The starting design is an antibody Fv that sits against loops and neighbouring strands of plastocyanin from Mesorhizobium. All structures and binding effects here come from computation, not measurement.

Target sequence: MSAKIDRRLALQIGALALSAAAFGEKRAFADGKVTQIKVGKSADGSMGFDPKEVTITAGDTVEWSNETTFEHTVTPDADSTGKFEGTDSLKPKQKYSTTIKASADPIHYHCDFHPTMKGTIIVK

Starting design: VH: EVQLVQSGAEVKKPGESLKISCKGSGYNFTDSWIGWVRQMPGKGLEWMGIIYPKKSIIRYSPSFQGQVTISADKSISTAYLQWSSLKASDTAMYYCAREVYNDFVEPYFAYWGQGTLVTVSS VL: QSVLTQPPSVSGAPGQRVTISCTGSSSNIGEGEFVHWYQQLPGTAPKLLIYGNNNRPSGVPDRFSGSKSGTSASLAITGLQSEDEADYYCQSREFLGNIRVFGGGTKLTVL

Numbering runs sequentially along each chain. Heavy Lys54, Lys55 and Arg59 in CDR-H2 form salt bridges with target Asp112, Asp88 and Glu71, respectively, while heavy Trp33 and Ile57 rest against target Phe113. CDR-H3 reaches target Gly45 to Met47 and Phe113 to Thr116, and the light chain covers target Thr69 and Phe70. This design is the current lead as we begin.

## Design 1: light 93 and 98

Carrying light Arg93Ser and Asn98Tyr, the binder is predicted to bind less well than the current lead. In CDR-L3, Arg93 hydrogen-bonds to target Thr69 and lies against Phe70, while light Asn98 only grazes target Glu71. Serine is probably too short to replace arginine, but the variant cannot be placed reliably, and either mutation could be responsible.

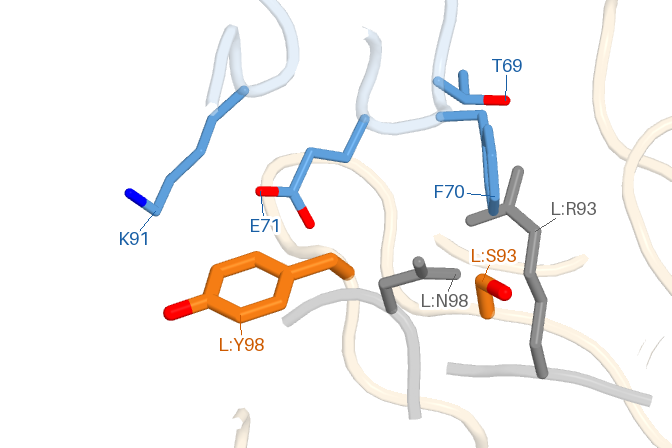
Light Arg93Ser and Asn98Tyr, with old side chains in gray, new ones in orange, and target Thr69, Phe70, Glu71 and Lys91 in blue. These views use one predicted model apiece and draw its polar contacts as dashes; some don't hold up in repeat predictions, and the text doesn't count them.

## Design 2: heavy 52

With heavy Tyr52Arg, predicted binding goes down. This CDR-H2 tyrosine leans on target Asp112 and hydrogen-bonds to its backbone. Arginine might seem a natural partner for aspartate, yet no dependable arrangement emerges, suggesting that a ring matters more here than a complementary charge.

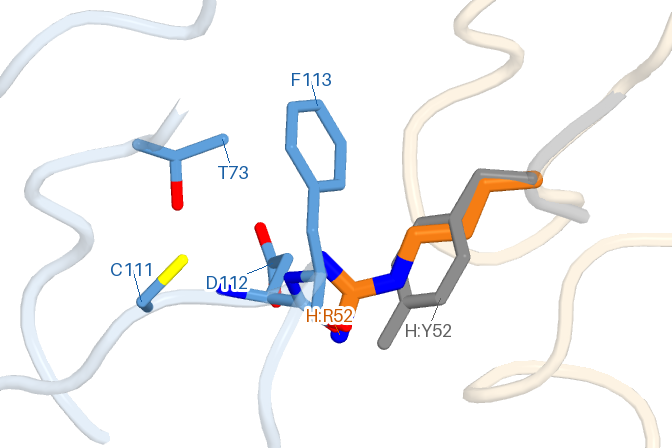
Heavy Tyr52Arg, overlaid on the earlier pose, near target Asp112 and Phe113.

## Design 3: heavy 103

For the heavy Asp103Gln variant, the modelled interface binds about as well, and the current lead stays. Glutamine gives up the hydrogen bond to target Thr116 and settles against Ser46. This CDR-H3 position keeps its backbone-to-backbone hydrogen bond with target Met47, which needs no particular side chain and may explain the tolerance.

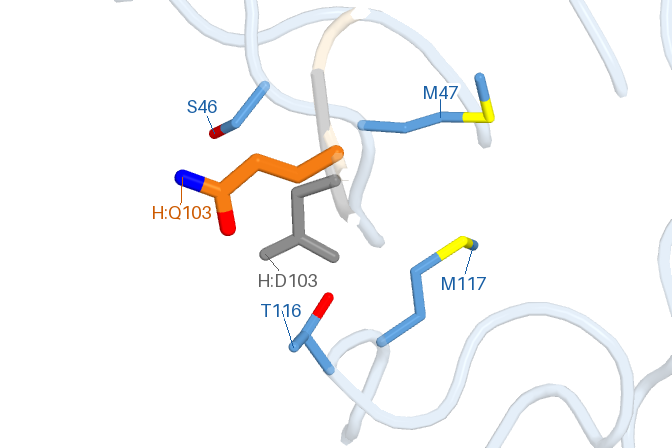
Heavy Asp103Gln beside target Ser46, Met47 and Thr116.

## Design 4: heavy 59

For heavy Arg59Leu, the computed call is far worse. Leucine is neutral and shorter, so it cannot make arginine's salt bridge with target Glu71. The variant's position is uncertain, but so large a loss from a single mutation suggests that this charge pair anchors CDR-H2.

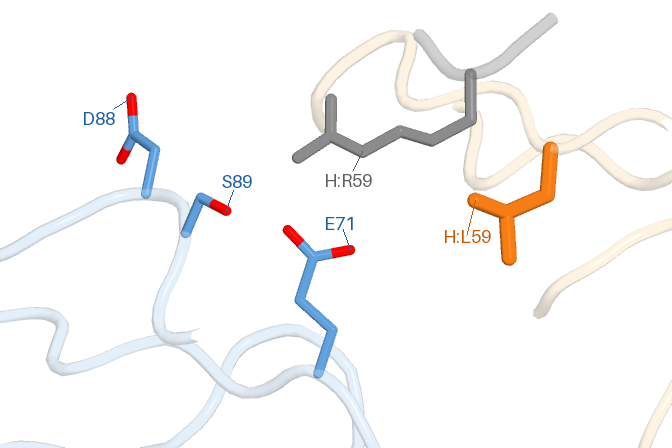
Heavy Arg59Leu near target Glu71, Asp88 and Ser89.

## Design 5: heavy 55

Carrying heavy Lys55Tyr, the binder is greatly impaired in predicted binding. Lysine lies between target Asp88 and Asp112, forming a salt bridge with Asp88. Tyrosine yields no trustworthy complex, and a bulky neutral ring probably suits this acidic patch much less than a flexible cation does.

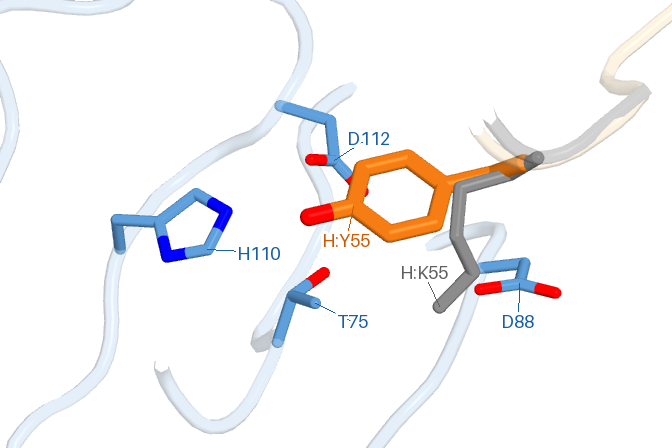
Heavy Lys55Tyr, overlaid on the earlier pose, near target Asp88 and Asp112.

## Design 6: heavy 57 and 106

With heavy Ile57Trp and Glu106Arg, expected binding falls steeply. The isoleucine fits against target Asp88 and Phe113, and the CDR-H3 glutamate against target Phe70. Added bulk or reversed charge could each disturb the fit, but the new contacts are unresolved.

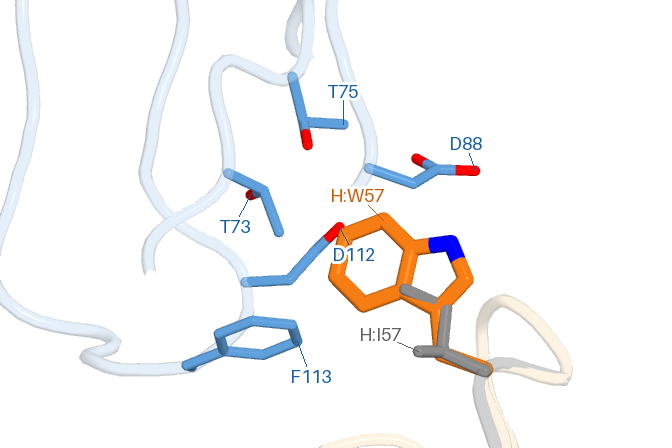
Heavy Ile57Trp, overlaid on the earlier pose, near target Asp88 and Phe113.

## Design 7: heavy 101 and light 33

For the variant with heavy Tyr101Leu and light Glu33Val, the interface is predicted to bind better, and both mutations enter the current lead. In CDR-H3, tyrosine hydrogen-bonds to the backbone of target Phe113 and touches His114 and Pro115, whereas leucine packs against Phe113 and Pro115. In CDR-L1, valine replaces a hydrogen bond to target Thr69 with packing.

New hydrogen bonds also join the light Gly32 backbone to target Thr69, and heavy Asp103 to the target Thr116 backbone. The loops may be seating more closely, though neither mutation can be credited alone.

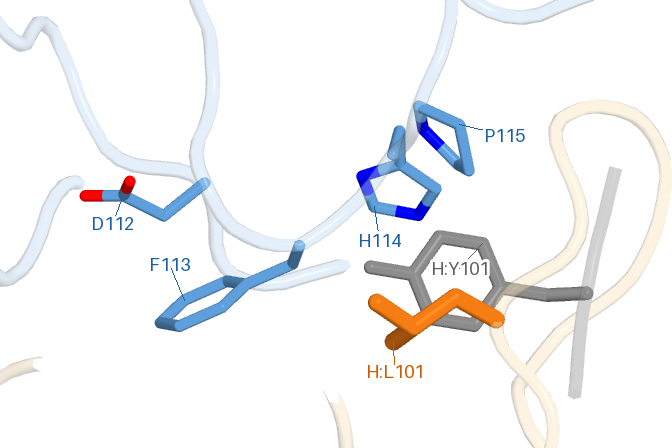
Heavy Tyr101Leu beside target Phe113, His114 and Pro115.

## Design 8: heavy 33 and 101

For heavy Trp33Tyr with Leu101Phe, the prediction is far worse binding. Both the CDR-H1 tryptophan and the leucine touch target Phe113. Reshaping them together may spoil the fit around that ring, although the modelled complex is too uncertain to show how.

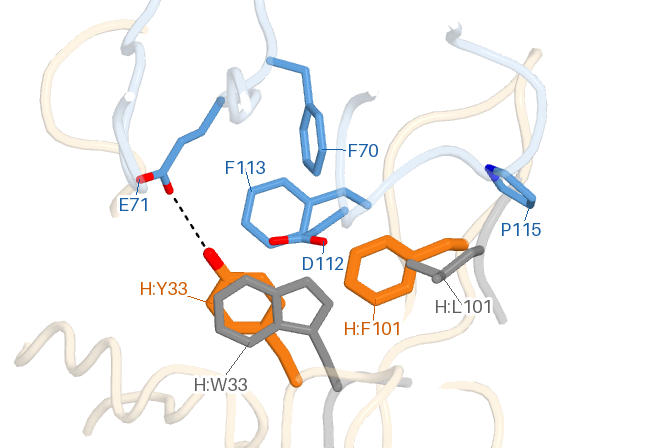
Heavy Trp33Tyr and Leu101Phe near target Phe113 and Pro115.

## Design 9: light 97

Carrying light Gly97Glu, the binder improves in predicted binding and becomes the current lead. Glycine at this CDR-L3 position has no lasting contact with the target, while glutamate reaches target Lys91 to form a salt bridge. Heavy Lys55 meanwhile loses its packing against target Asp88. The bridge may help, but so may replacing a flexible glycine.

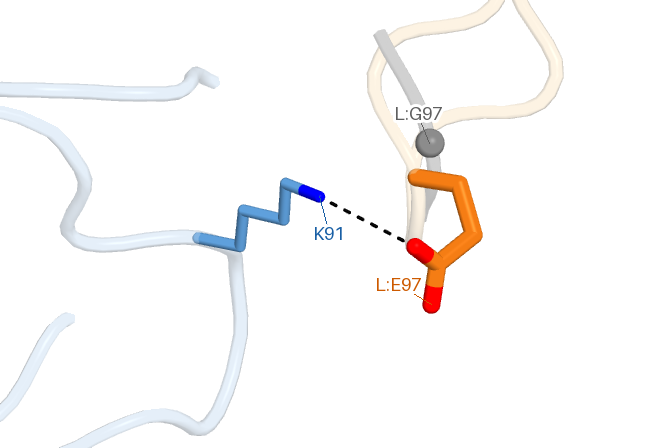
Light Gly97Glu beside target Lys91.

## Design 10: heavy 52 and 103

With heavy Tyr52Val and Asp103Tyr, computed binding drops sharply. Valine removes the ring lying on target Asp112 and Phe113, while tyrosine puts a large ring where aspartate fits against target His114 and bonds to Thr116. A gap at one site and crowding at the other are plausible, but there is no reliable structure to check.

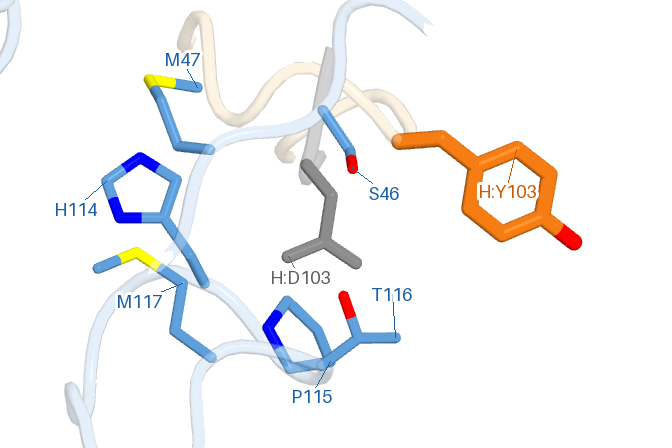
Heavy Asp103Tyr, overlaid on the earlier pose, near target Met47, His114 and Thr116.

## Design 11: heavy 103 and light 34

For the variant with heavy Asp103Leu and light Phe34Tyr, the modelled interface binds worse. Leucine keeps the backbone bond to target Met47 and touches Ser46, His114 and Met117, but loses the hydrogen bonds to Thr116. In CDR-L1, the new tyrosine bonds to target Lys41, where phenylalanine rests on target Phe70 instead. Either trade could be costly, as could heavy Lys55 losing its hydrogen bond to target Thr75.

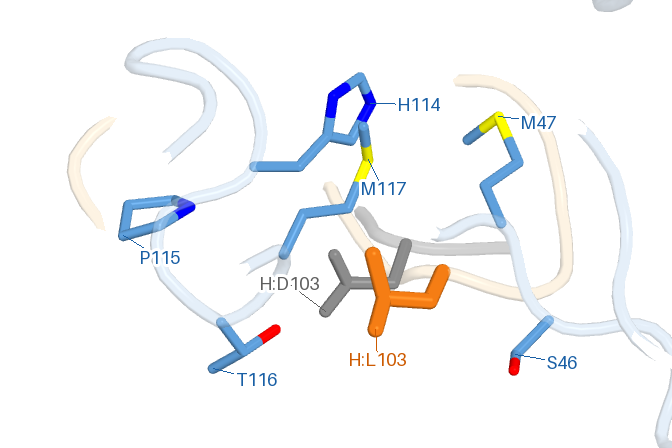
Heavy Asp103Leu among target Ser46, Met47, Thr116 and Met117.

## Design 12: light 98

For light Asn98Tyr alone, the computed call is worse. In the current lead, the asparagine hydrogen-bonds to target Glu71, whereas tyrosine only lies against target Phe70 and Glu71. Heavy Asp103 also loses its backbone bond to target Met47, and light Val33 leaves target Thr69, suggesting that the larger ring shifts the binder.

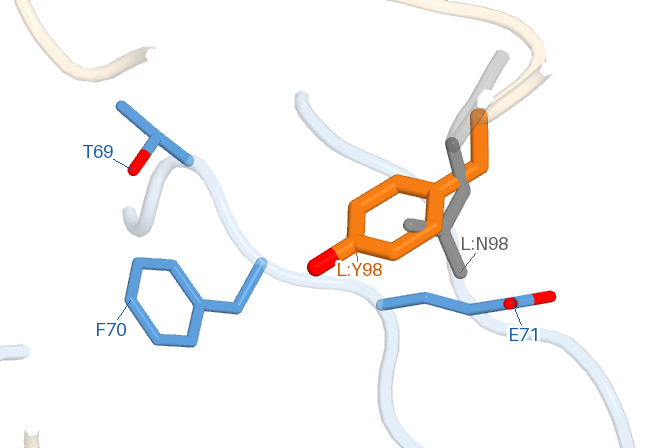
Light Asn98Tyr beside target Thr69, Phe70 and Glu71.

## Design 13: heavy 104 and light 93

Carrying heavy Phe104Trp and light Arg93Trp, the binder is expected to be severely impaired. Locally, little changes: the heavy tryptophan covers target Gly45 and Ser46 but no longer Asp44, and the light one keeps the bond to the target Thr69 backbone while adding contact with Phe70. Farther away, the salt bridge from heavy Lys54 to target Asp112 disappears, along with some packing on target Phe113 and Pro92. The added bulk may be paid for elsewhere in the interface.

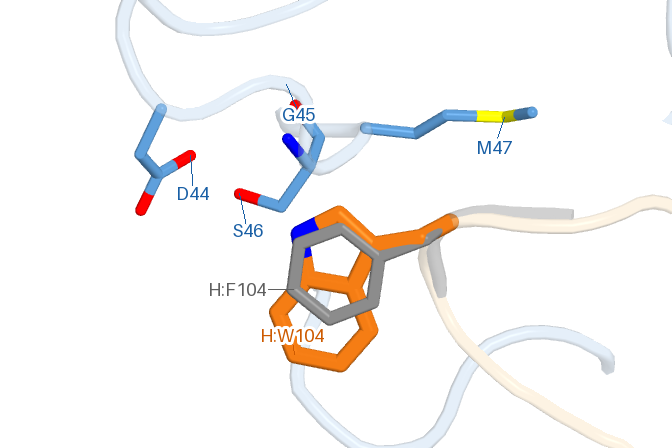
Heavy Phe104Trp near target Asp44, Gly45 and Ser46.

## Design 14: light 97

With light Glu97Asn, predicted binding stays about level, and the current lead keeps glutamate. Asparagine merely brushes target Lys91, so the salt bridge appears dispensable. Glutamate's advantage over glycine may therefore owe more to a steadier loop than to charge.

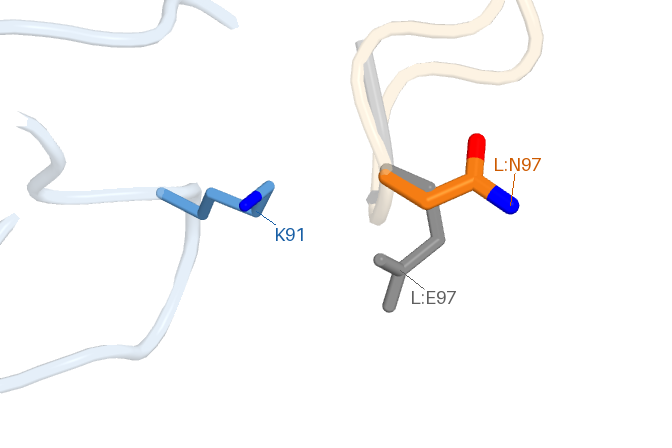
Light Glu97Asn beside target Lys91.

## Design 15: heavy 103 and light 95

For the variant with heavy Asp103Val and light Phe95Lys, the interface is predicted to bind far worse. Like leucine, valine keeps the backbone bond to target Met47 but gives up Thr116. In CDR-L3, phenylalanine spans target Thr69 and Pro92, while lysine reaches only Thr69. Heavy Glu106 and light Val33 also lose packing, so the damage may be spread across both chains.

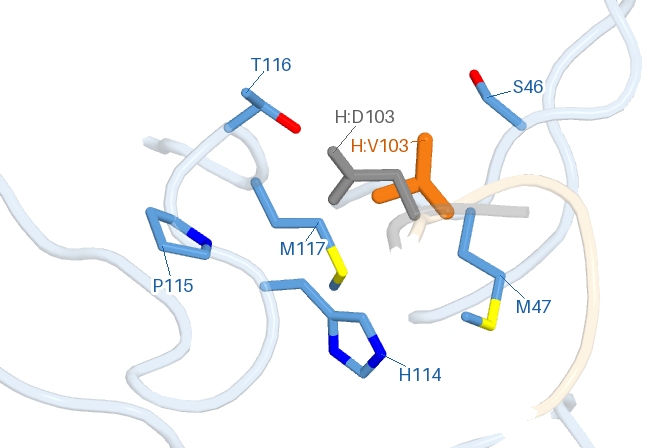
Heavy Asp103Val among target Ser46, Met47, His114 and Thr116.

## Design 16: heavy 33

For heavy Trp33Pro, the prediction is weaker binding. Tryptophan presses on target Phe113, but proline makes no consistent contact. Heavy Tyr52 and Lys54 also let go of target Asp112, which suggests that the tryptophan helps position CDR-H2 as well.

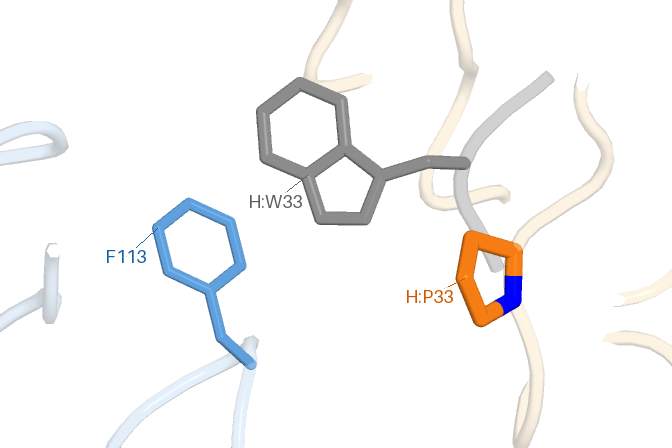
Heavy Trp33Pro beside target Phe113.

## Design 17: heavy 52 and 101

Carrying heavy Tyr52Phe and Leu101Tyr, the binder is improved in predicted binding and becomes the current lead. Phenylalanine keeps the packing on target Asp112 and Phe113 without the hydrogen bond, so the hydroxyl seems unnecessary. The restored tyrosine at heavy 101 keeps target Pro115 and exchanges Phe113 for His114. Heavy Lys55 gains packing on target Asp112 and light Arg93 a hydrogen bond to target Thr69, while heavy Asp103 loses some contacts. These mixed changes do not clearly explain the gain.

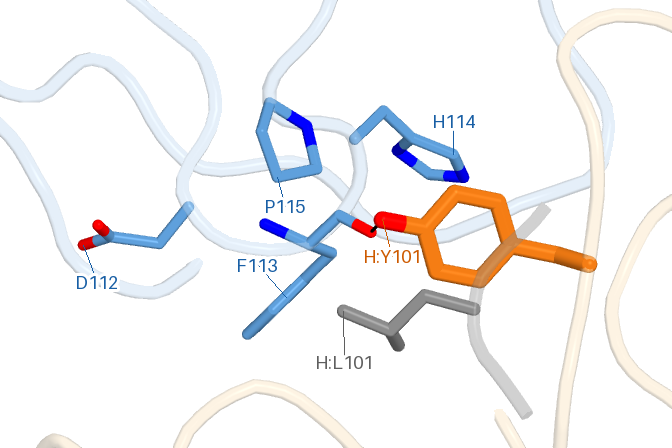
Heavy Leu101Tyr beside target Phe113, His114 and Pro115.

## What the target wants

Design 17 is the best of the series and is predicted to bind far better than the start. It differs by heavy Tyr52Phe, light Glu33Val and light Gly97Glu.

Final design: VH: EVQLVQSGAEVKKPGESLKISCKGSGYNFTDSWIGWVRQMPGKGLEWMGIIFPKKSIIRYSPSFQGQVTISADKSISTAYLQWSSLKASDTAMYYCAREVYNDFVEPYFAYWGQGTLVTVSS VL: QSVLTQPPSVSGAPGQRVTISCTGSSSNIGEGVFVHWYQQLPGTAPKLLIYGNNNRPSGVPDRFSGSKSGTSASLAITGLQSEDEADYYCQSREFLENIRVFGGGTKLTVL

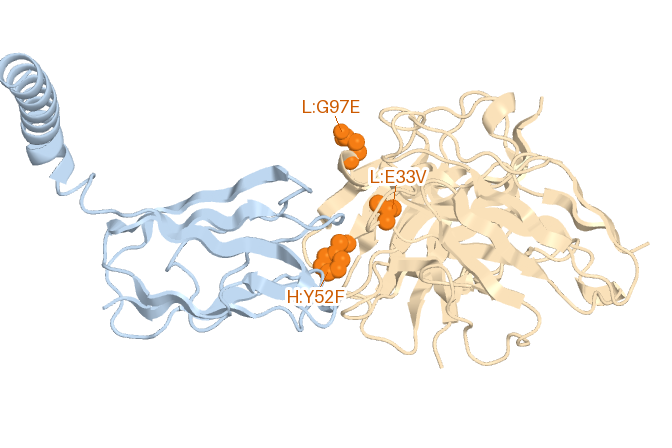
The whole final complex, with the target pale blue, the binder pale orange and side chains that differ from the start as orange spheres.

The predictions favor positive side chains at heavy 54, 55 and 59, facing target Asp112, Asp88 and Glu71. Neutral replacements at heavy 55 and 59 are the costliest single mutations. Around target Phe113 they favor hydrophobic packing from heavy Trp33, Ile57 and an aromatic ring at heavy 52, with tyrosine or leucine at heavy 101 against target Pro115. Heavy 103 pairs its backbone with target Met47 and accepts aspartate or glutamine. Hydrophobic replacements there fare worse, though always alongside another mutation.

On the light chain, the favored set is Val33, Arg93 and Phe95 around target Thr69, with a small polar residue, light Asn98, at target Glu71. Light 97 does about equally well with glutamate or asparagine, and its salt bridge is absent from the final model.

The predictions argue against stripping positive charge from CDR-H2, removing the rings around target Phe113, or adding large aromatics where smaller residues already fit, since a new local contact can come with losses across the interface.